The target is an acylphosphatase from Acinetobacter, a small enzyme that hydrolyzes acyl phosphates. The site addressed here is a helix and the stretch of strand beside it, and the binder is a 64-residue minibinder that presents three strands to this surface.

Target sequence: MSGVKPMCAVKLLIRGKVQGVGYRRWFEKEAIQLELKGYVKNLATGEVEAVVVGDEQAILSLIRHCYVGPLRAEVTSIEQYKINHDLDFTQFEMIR

Starting binder: SNMSPVFWHVKASRYTLVVERLGENKFRWTLFVRRGEVKAEAVEEVKSAEEIIRRKLEEIKKDQ

Modelled complex:
């Protein structure tokens, strides 16, 4: 049997000192390195929202690193929601 | 609601400890240092994430 990888889609709500500290740029870099698709954006309420689609183990690795983030970030919580992996992402995008 | 695996995190000194539930009595912990370098990680069968957190925090204090 060839190596068909399980595909998974997760939405993240990241809270803390996470806007204006380079979190989205850091997240985009990490997601691309892990070959994940989706997006990351700032919410008007202060959170960072992301959707990641790809290998389940890669997503879990990303989440573990998200609690650290870039140097200036201070993450207080991350909420996760599994979502429909039918989402049609062809790349990872940092939304301004 | 039906959420993804549950995580705990604690920041102490220059470390960040992340604990991930893998099953009923099974957890992965990852000890990050500085800019996200993994210092150590393991999978353990224990009753709670708090048990791992307490133990790792004690180890960090002893390693000063």
């Amino acid at each position: 049997m060839s190596g068909v990888k399980p595909m998974c889609a997760v939405k993240l709500l990241i809270r803390g000192k996470v806007q204006g500290v380079g979190y989205r740029r850091w997240f985009e870099k990490e997601a691309i390195q892990l070959e994940l698709k989706g997006y990351v954006k700032n919410l008007a309420t202060g959170e960072v929202e992301a959707v990641v689609v790809g290998d389940e183990q890669a997503i879990l690795s990303l989440i573990r690193h998200c609690y650290v983030g870039p140097l200036r970030a201070e993450v207080t919580s991350i909420e996760q929601y599994k979502i429909n992996h039918d989402l049609d992402f062809t790349q990872f995008e940092m939304i301004r | 609601s039906n959420m993804s695996p549950v995580f705990w995190h604690v920041k102490a000194s220059r470390y960040t400890l992340v604990v991930e539930r893998l099953g009923e009595n099974k957890f992965r912990w990852t000890l990050f240092v500085r800019r996200g370098e993994v210092k150590a990680e393991a999978v353990e069968e224990v009753k709670s994430a708090e048990e791992i957190i307490r133990r790792k925090l004690e180890e960090i204090k002893k390693d000063q």

All complexes described here are computed models, and every binding outcome is a prediction drawn from them rather than a measurement.

At the start, binder residues F7, H9, K11 and V18 gather around target Y67, while binder T16 and F32 cover target V68. Target R64 meets binder V18, E20, R28 and F32. Each mutant is made from the current lead, the best design so far, and all changes are in the binder.

The first mutant is S4->Y + H9->Y + R34->Y. Loop residue S4 rests on target Q80, H9 in the first strand touches target Y67 and T76 and hydrogen-bonds to the backbone of V75, and loop residue R34 has no steady partner. Relative to the starting design, this mutant is predicted to bind worse. It finds no reliable pose. Losing the histidine's hydrogen bond may contribute, but the three changes cannot be separated.

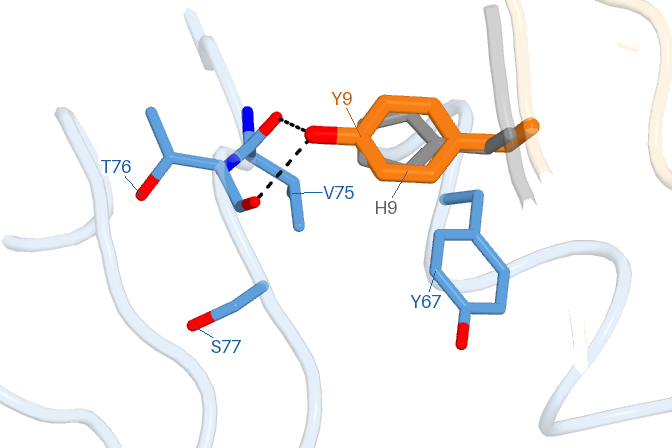
H9->Y, with the old side chain in gray, the new one in orange, and target Y67, V75, T76 and S77 in blue. These views use one predicted model apiece and draw its polar contacts as dashes; the text follows the consensus of the predictions, so the two can differ.

E20->M replaces a glutamate in the second strand that forms a salt bridge with target R64. Swap it in and the binder ends up far weaker in prediction. No convincing complex forms, which suggests that this version of the binder depends on the charge pair, perhaps because its own R28 also lies near the target arginine.

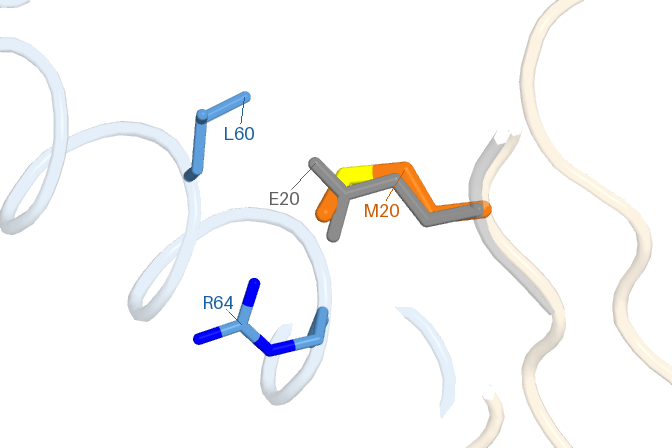
E20->M laid onto the earlier pose, with target L60 and R64.

R35->S shortens a loop residue that makes no lasting contact with the target. One would expect this mutant, compared with the current lead, to bind much more weakly. Its placement becomes uncertain, a result the contacts do not explain.

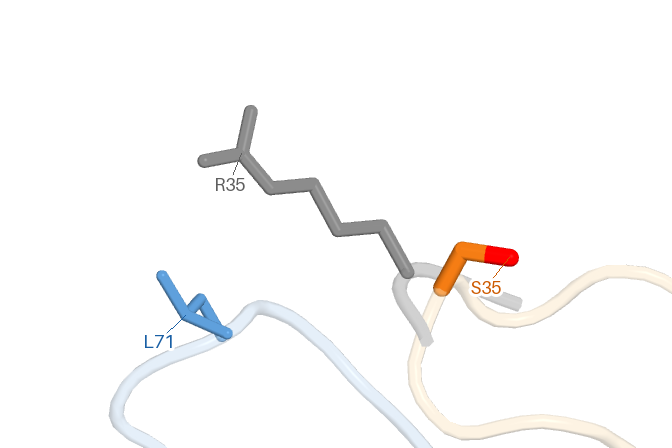
R35->S, with target L71.

In the third strand, T30->Q lengthens a side chain that only grazes target R64. Introduce it and what you get is a predicted decline in binding. The binder adopts a different pose, in which Q30 has no steady partner. Threonine's branched side chain favors strands, so its role may be structural.

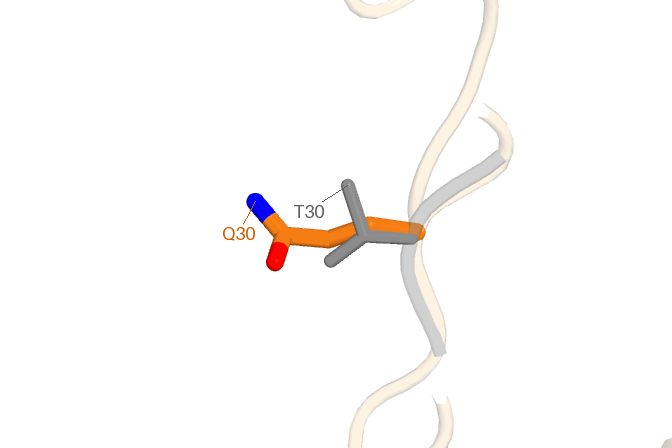
T30->Q, with the old binder laid onto the new pose and no target residue near enough to draw.

V6->N puts a polar amide at a position in the N-terminal loop that has no regular target contact. Judged against the current lead, it confers improved binding in the model, and it is carried forward. N6 is no more engaged than the valine was, but binder N2 now lies against target E79. The benefit is probably indirect, since asparagine allows backbone shapes that valine resists.

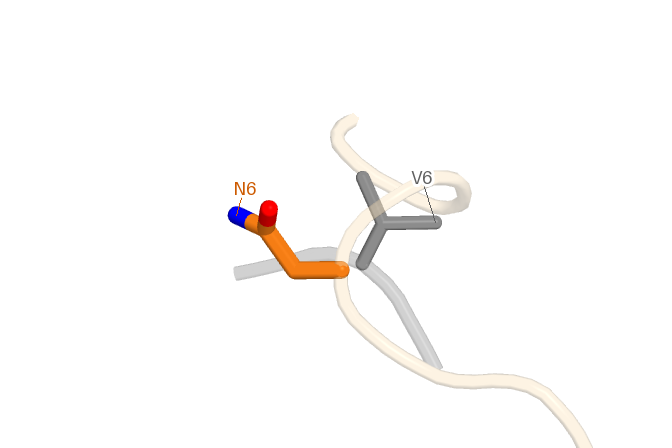
V6->N, with no target residue near enough to draw.

E20->M is now made with N6 in place, again replacing the salt-bridge partner of target R64. Relative to the current lead, it is predicted to bind far worse. The model offers no dependable pose, so N6 apparently does not compensate for the missing charge pair.

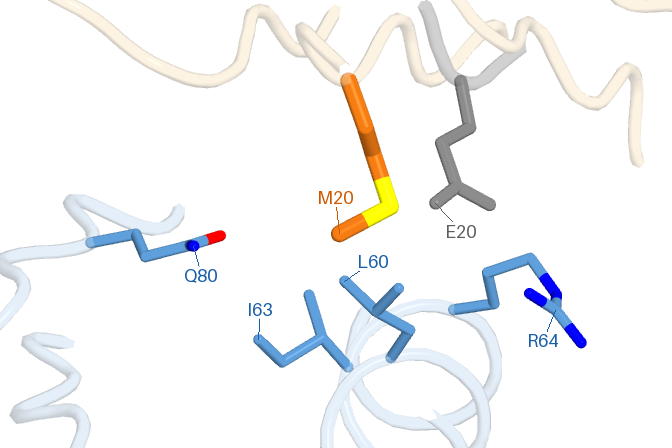
E20->M, with target L60, I63, R64 and Q80.

N2->R + M3->S + F32->W alters two regions. In the loop, N2 hydrogen-bonds to target E79 and touches Y81, while M3 pairs its backbone with that of target Q80. In the third strand, F32 lies across target R64, H65 and V68. With these swapped in, the modeled binder ends up much weaker. It has no well-defined position, and either disturbed loop contacts or an indole too bulky for the helix surface could be responsible.

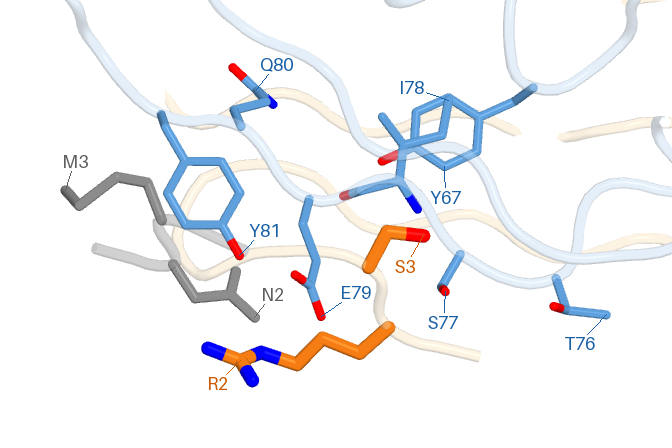
N2->R + M3->S laid onto the earlier pose, with target Y67, T76, S77, I78, E79, Q80 and Y81.

N2->F + R34->F + G36->I makes three loop positions hydrophobic. N2 contacts target E79 and Y81, R34 brushes target V68, and G36 skims target H65 and V68. One would expect this mutant to bind far more weakly than the current lead. No trustworthy pose emerges. Phenylalanine cannot reproduce an amide's hydrogen bond, and isoleucine may not fit where glycine does, though neither effect is isolated.

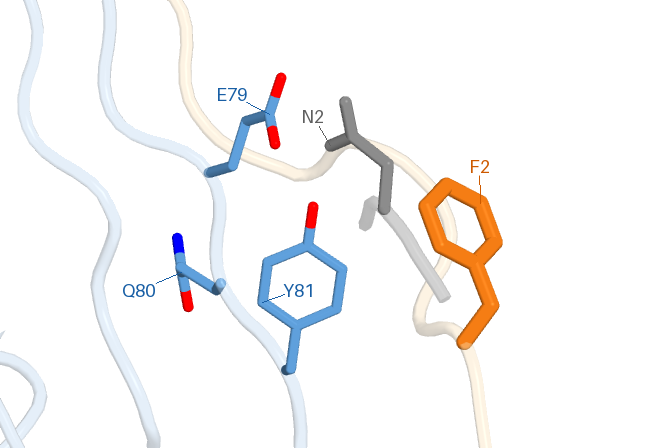
N2->F laid onto the earlier pose, with target E79, Q80 and Y81.

S4->T + E20->M + V33->G removes the salt bridge to target R64 and alters two loop residues that lack steady contacts in the current lead. Introduce these and the result is a predicted improvement in binding, so all three are carried forward. T4 sits against target Q80, Y81 and K82, M20 reaches target L60, and G33 lightly touches target V68. Binder M3 gains target C8, V10 and E56, while binder N2 leaves target E79 and binder F7 leaves target L60. Methionine suits a leucine neighbor, yet it fared poorly twice as a single change. Its companions plausibly let the binder settle so that nonpolar packing can stand in for the charge pair.

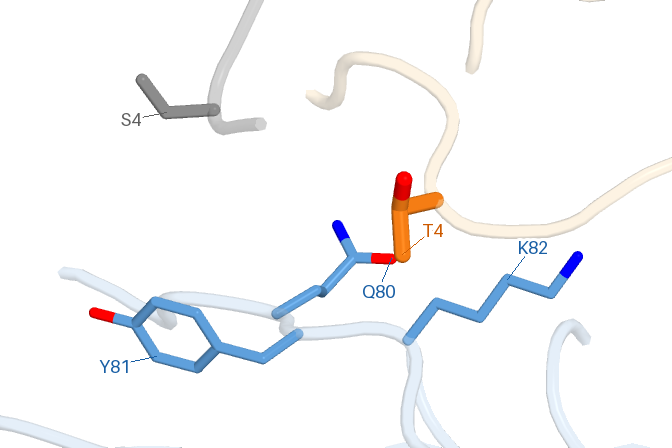
S4->T, with the old binder laid onto the new pose, beside target Q80, Y81 and K82.

F7->I replaces the first-strand ring that contacts target I63, Y67 and Q80. Judged against the current lead, it confers greatly diminished predicted binding. I7 retains only target Y67, and binder M3 loses target C8, V10 and E56. Isoleucine seems too short to bridge the target's helix and strand as the ring does.

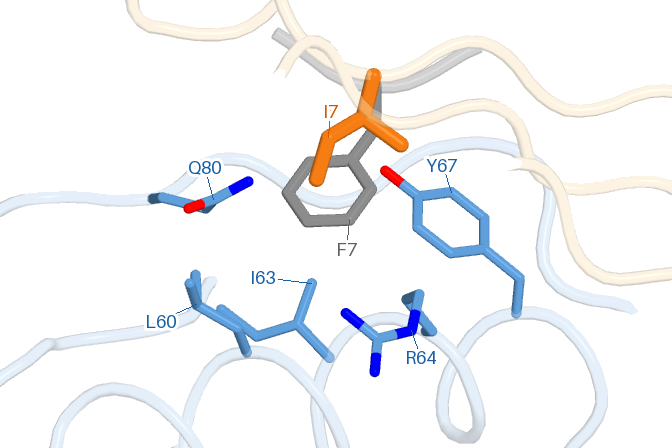
F7->I, with target L60, I63, R64, Y67 and Q80.

G36->Q adds a side chain where the loop just reaches target H65 and V68. Relative to the current lead, the mutant is computed to bind far worse. It cannot be placed with confidence. The loop may need glycine's backbone freedom, or there may be little room beside the helix.

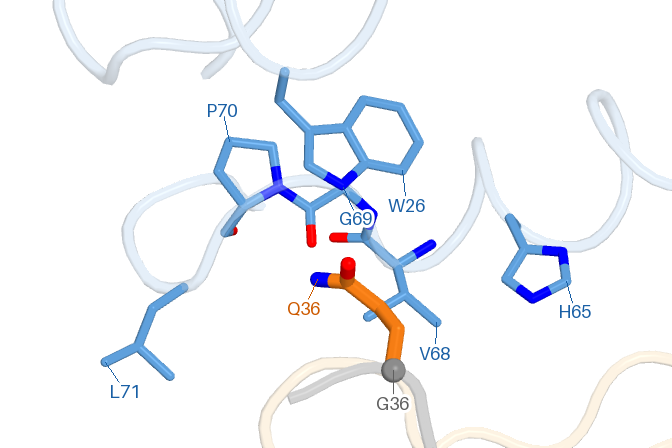
G36->Q laid onto the earlier pose, with target W26, H65, V68, G69, P70 and L71.

V18->L enlarges by one carbon a second-strand residue seated on target R64 and Y67. Swap it in and the binder is predicted to end up much weaker. No settled pose remains. Leucine probably crowds a close fit, and it also gives up valine's preference for strands.

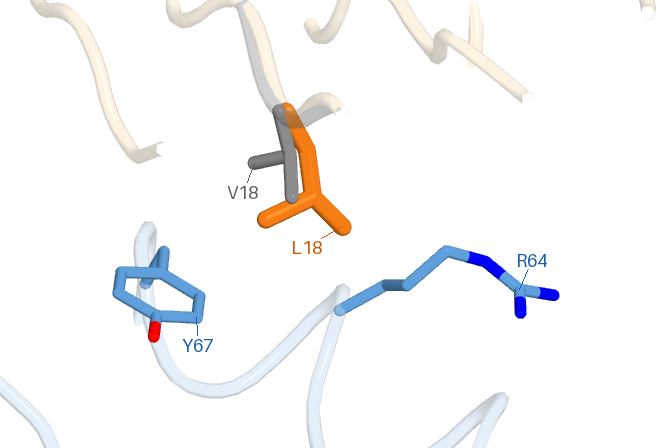
V18->L laid onto the earlier pose, with target R64 and Y67.

T4->S restores the original serine, removing a methyl group from a residue that touches target Q80, Y81 and K82. One would expect this mutant to bind more tightly than the current lead, which it replaces. S4 hydrogen-bonds to the backbone of target Q80, binder S1 and M3 pair their backbones with target K82 and Q80 respectively, and binder N2 rests on target Y81. In exchange, binder M3 leaves target C8 and E56, and binder P5 leaves target L60. The smaller residue appears to let the N-terminus align with the target strand.

This design also differs from the poorly ranked V6->N + E20->M mutant only by V33->G, so the glycine accounts for the predicted advantage between those two.

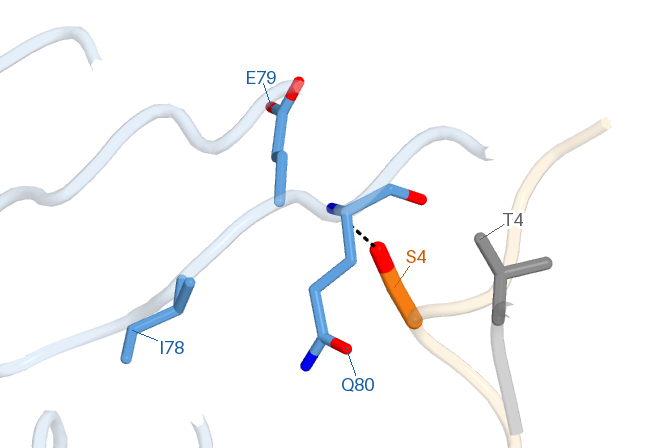
T4->S, with the old binder laid onto the new pose, beside target I78, E79 and Q80.

N2->Y + F32->W + G36->W installs three large aromatics. N2 touches target Y81, F32 covers target R64, H65 and V68, and G36 grazes the latter two. Introduce them and what you get is a steep decline in modeled binding. The pose is unresolved. Crowding along the helix would fit the other mutants at positions 32 and 36, but no single change can be blamed.

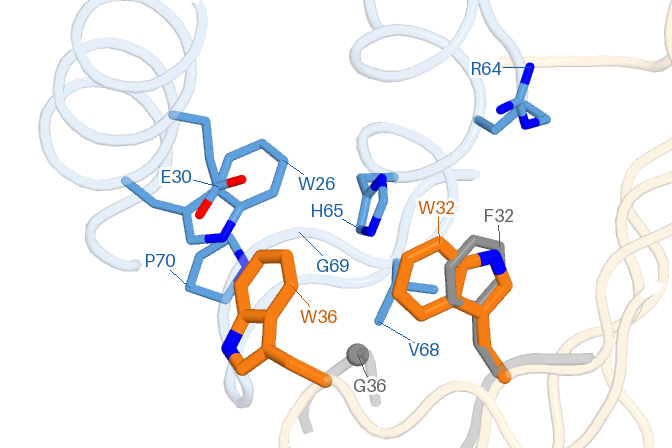
F32->W + G36->W laid onto the earlier pose, with target W26, E30, R64, H65, V68, G69 and P70.

M3->R places a charge on a loop residue that nestles against target V10, Q80 and K82 and shares a backbone hydrogen bond with Q80. Judged against the current lead, it is predicted to confer much poorer binding. R3 has no stable contact, and binder S1, N2 and S4 lose their hold on the target strand, although binder H9 regains its bond to target V75. Arginine is probably ill suited to a spot between a nonpolar valine and a positive lysine, leaving the N-terminus unanchored.

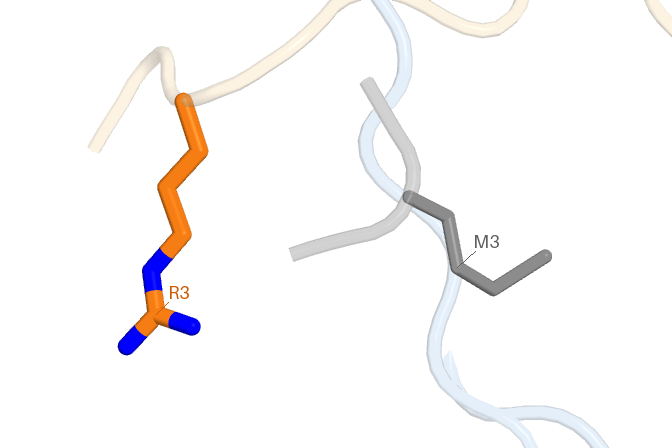
M3->R, with the old binder laid onto the new pose and no target residue near enough to draw.

F7->Y adds a hydroxyl to the ring lying among target I63, Y67 and Q80. Relative to the current lead, it is expected to bind far worse. The model yields no credible pose, possibly because the hydroxyl finds neither room nor a hydrogen-bond partner. Together with the isoleucine mutant, this suggests a site that selects closely for phenylalanine's shape.

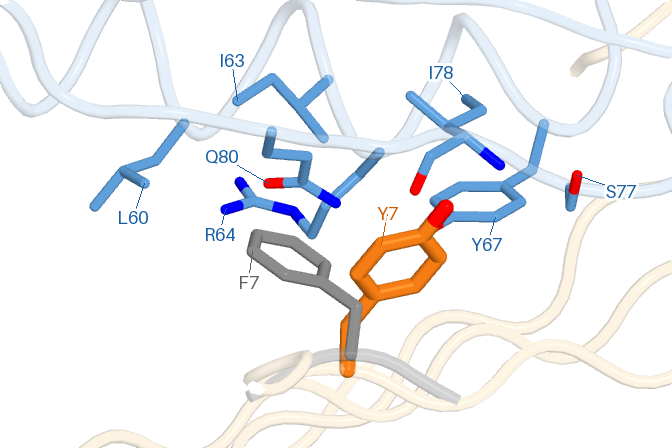
F7->Y laid onto the earlier pose, with target L60, I63, R64, Y67, S77, I78 and Q80.

N2->D + T16->Y + T30->E adds two acids and a ring. N2 contacts target Y81, T16 in the second strand sits on target V68, and T30 is at the fringe of target R64. Swap these in and the binder ends up far weaker by prediction. Its position on the target is unclear. Tyrosine may be too large, and losing two threonines may unsettle the strands, but the causes remain entangled.

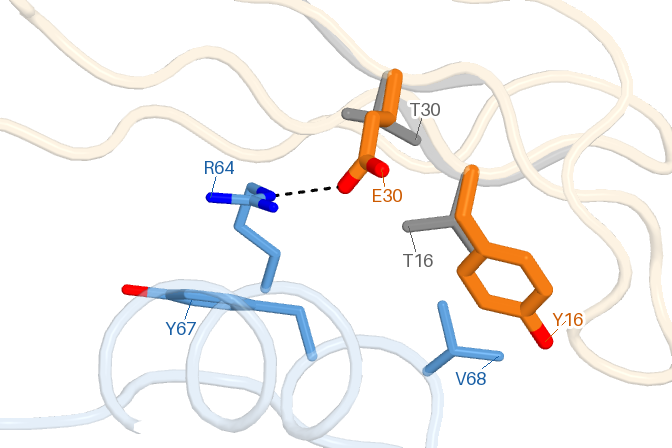
T16->Y + T30->E, with target R64, Y67 and V68.

The best design overall is the one produced by T4->S, which differs from the start by V6->N + E20->M + V33->G. It is predicted to bind far better than the starting binder, and its interface is modeled with confidence.

Final binder: SNMSPNFWHVKASRYTLVVMRLGENKFRWTLFGRRGEVKAEAVEEVKSAEEIIRRKLEEIKKDQ

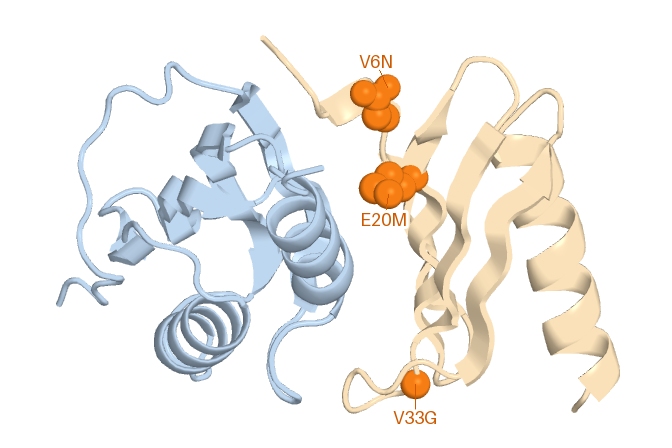
The final complex, with the target in pale blue, the binder in pale orange, and side chains that differ from the start as orange spheres.

Against this target, the predictions favor a closely fitted, largely nonpolar face over the helix. Binder position 7 wants phenylalanine to span target I63, Y67 and Q80, and position 18 wants a compact valine against target R64 and Y67. The favored design also keeps T16 and F32 over target V68, H9 against target Y67, and K11 bonded to that tyrosine's backbone. At position 20, glutamate paired with target R64 is preferred while position 33 is valine, whereas methionine against target L60 and R64 serves well with glycine at 33.

Along the target strand, the predictions favor backbone hydrogen bonds to Q80 and K82, supported by a nonpolar methionine at binder position 3, a small serine at 4 and, indirectly, asparagine at 6. They argue against a positive charge at 3, a shorter or hydroxylated side chain at 7, and added bulk at 18 or 36. They also favor keeping binder T30 and R35, since even residues that scarcely meet the target can be costly to replace.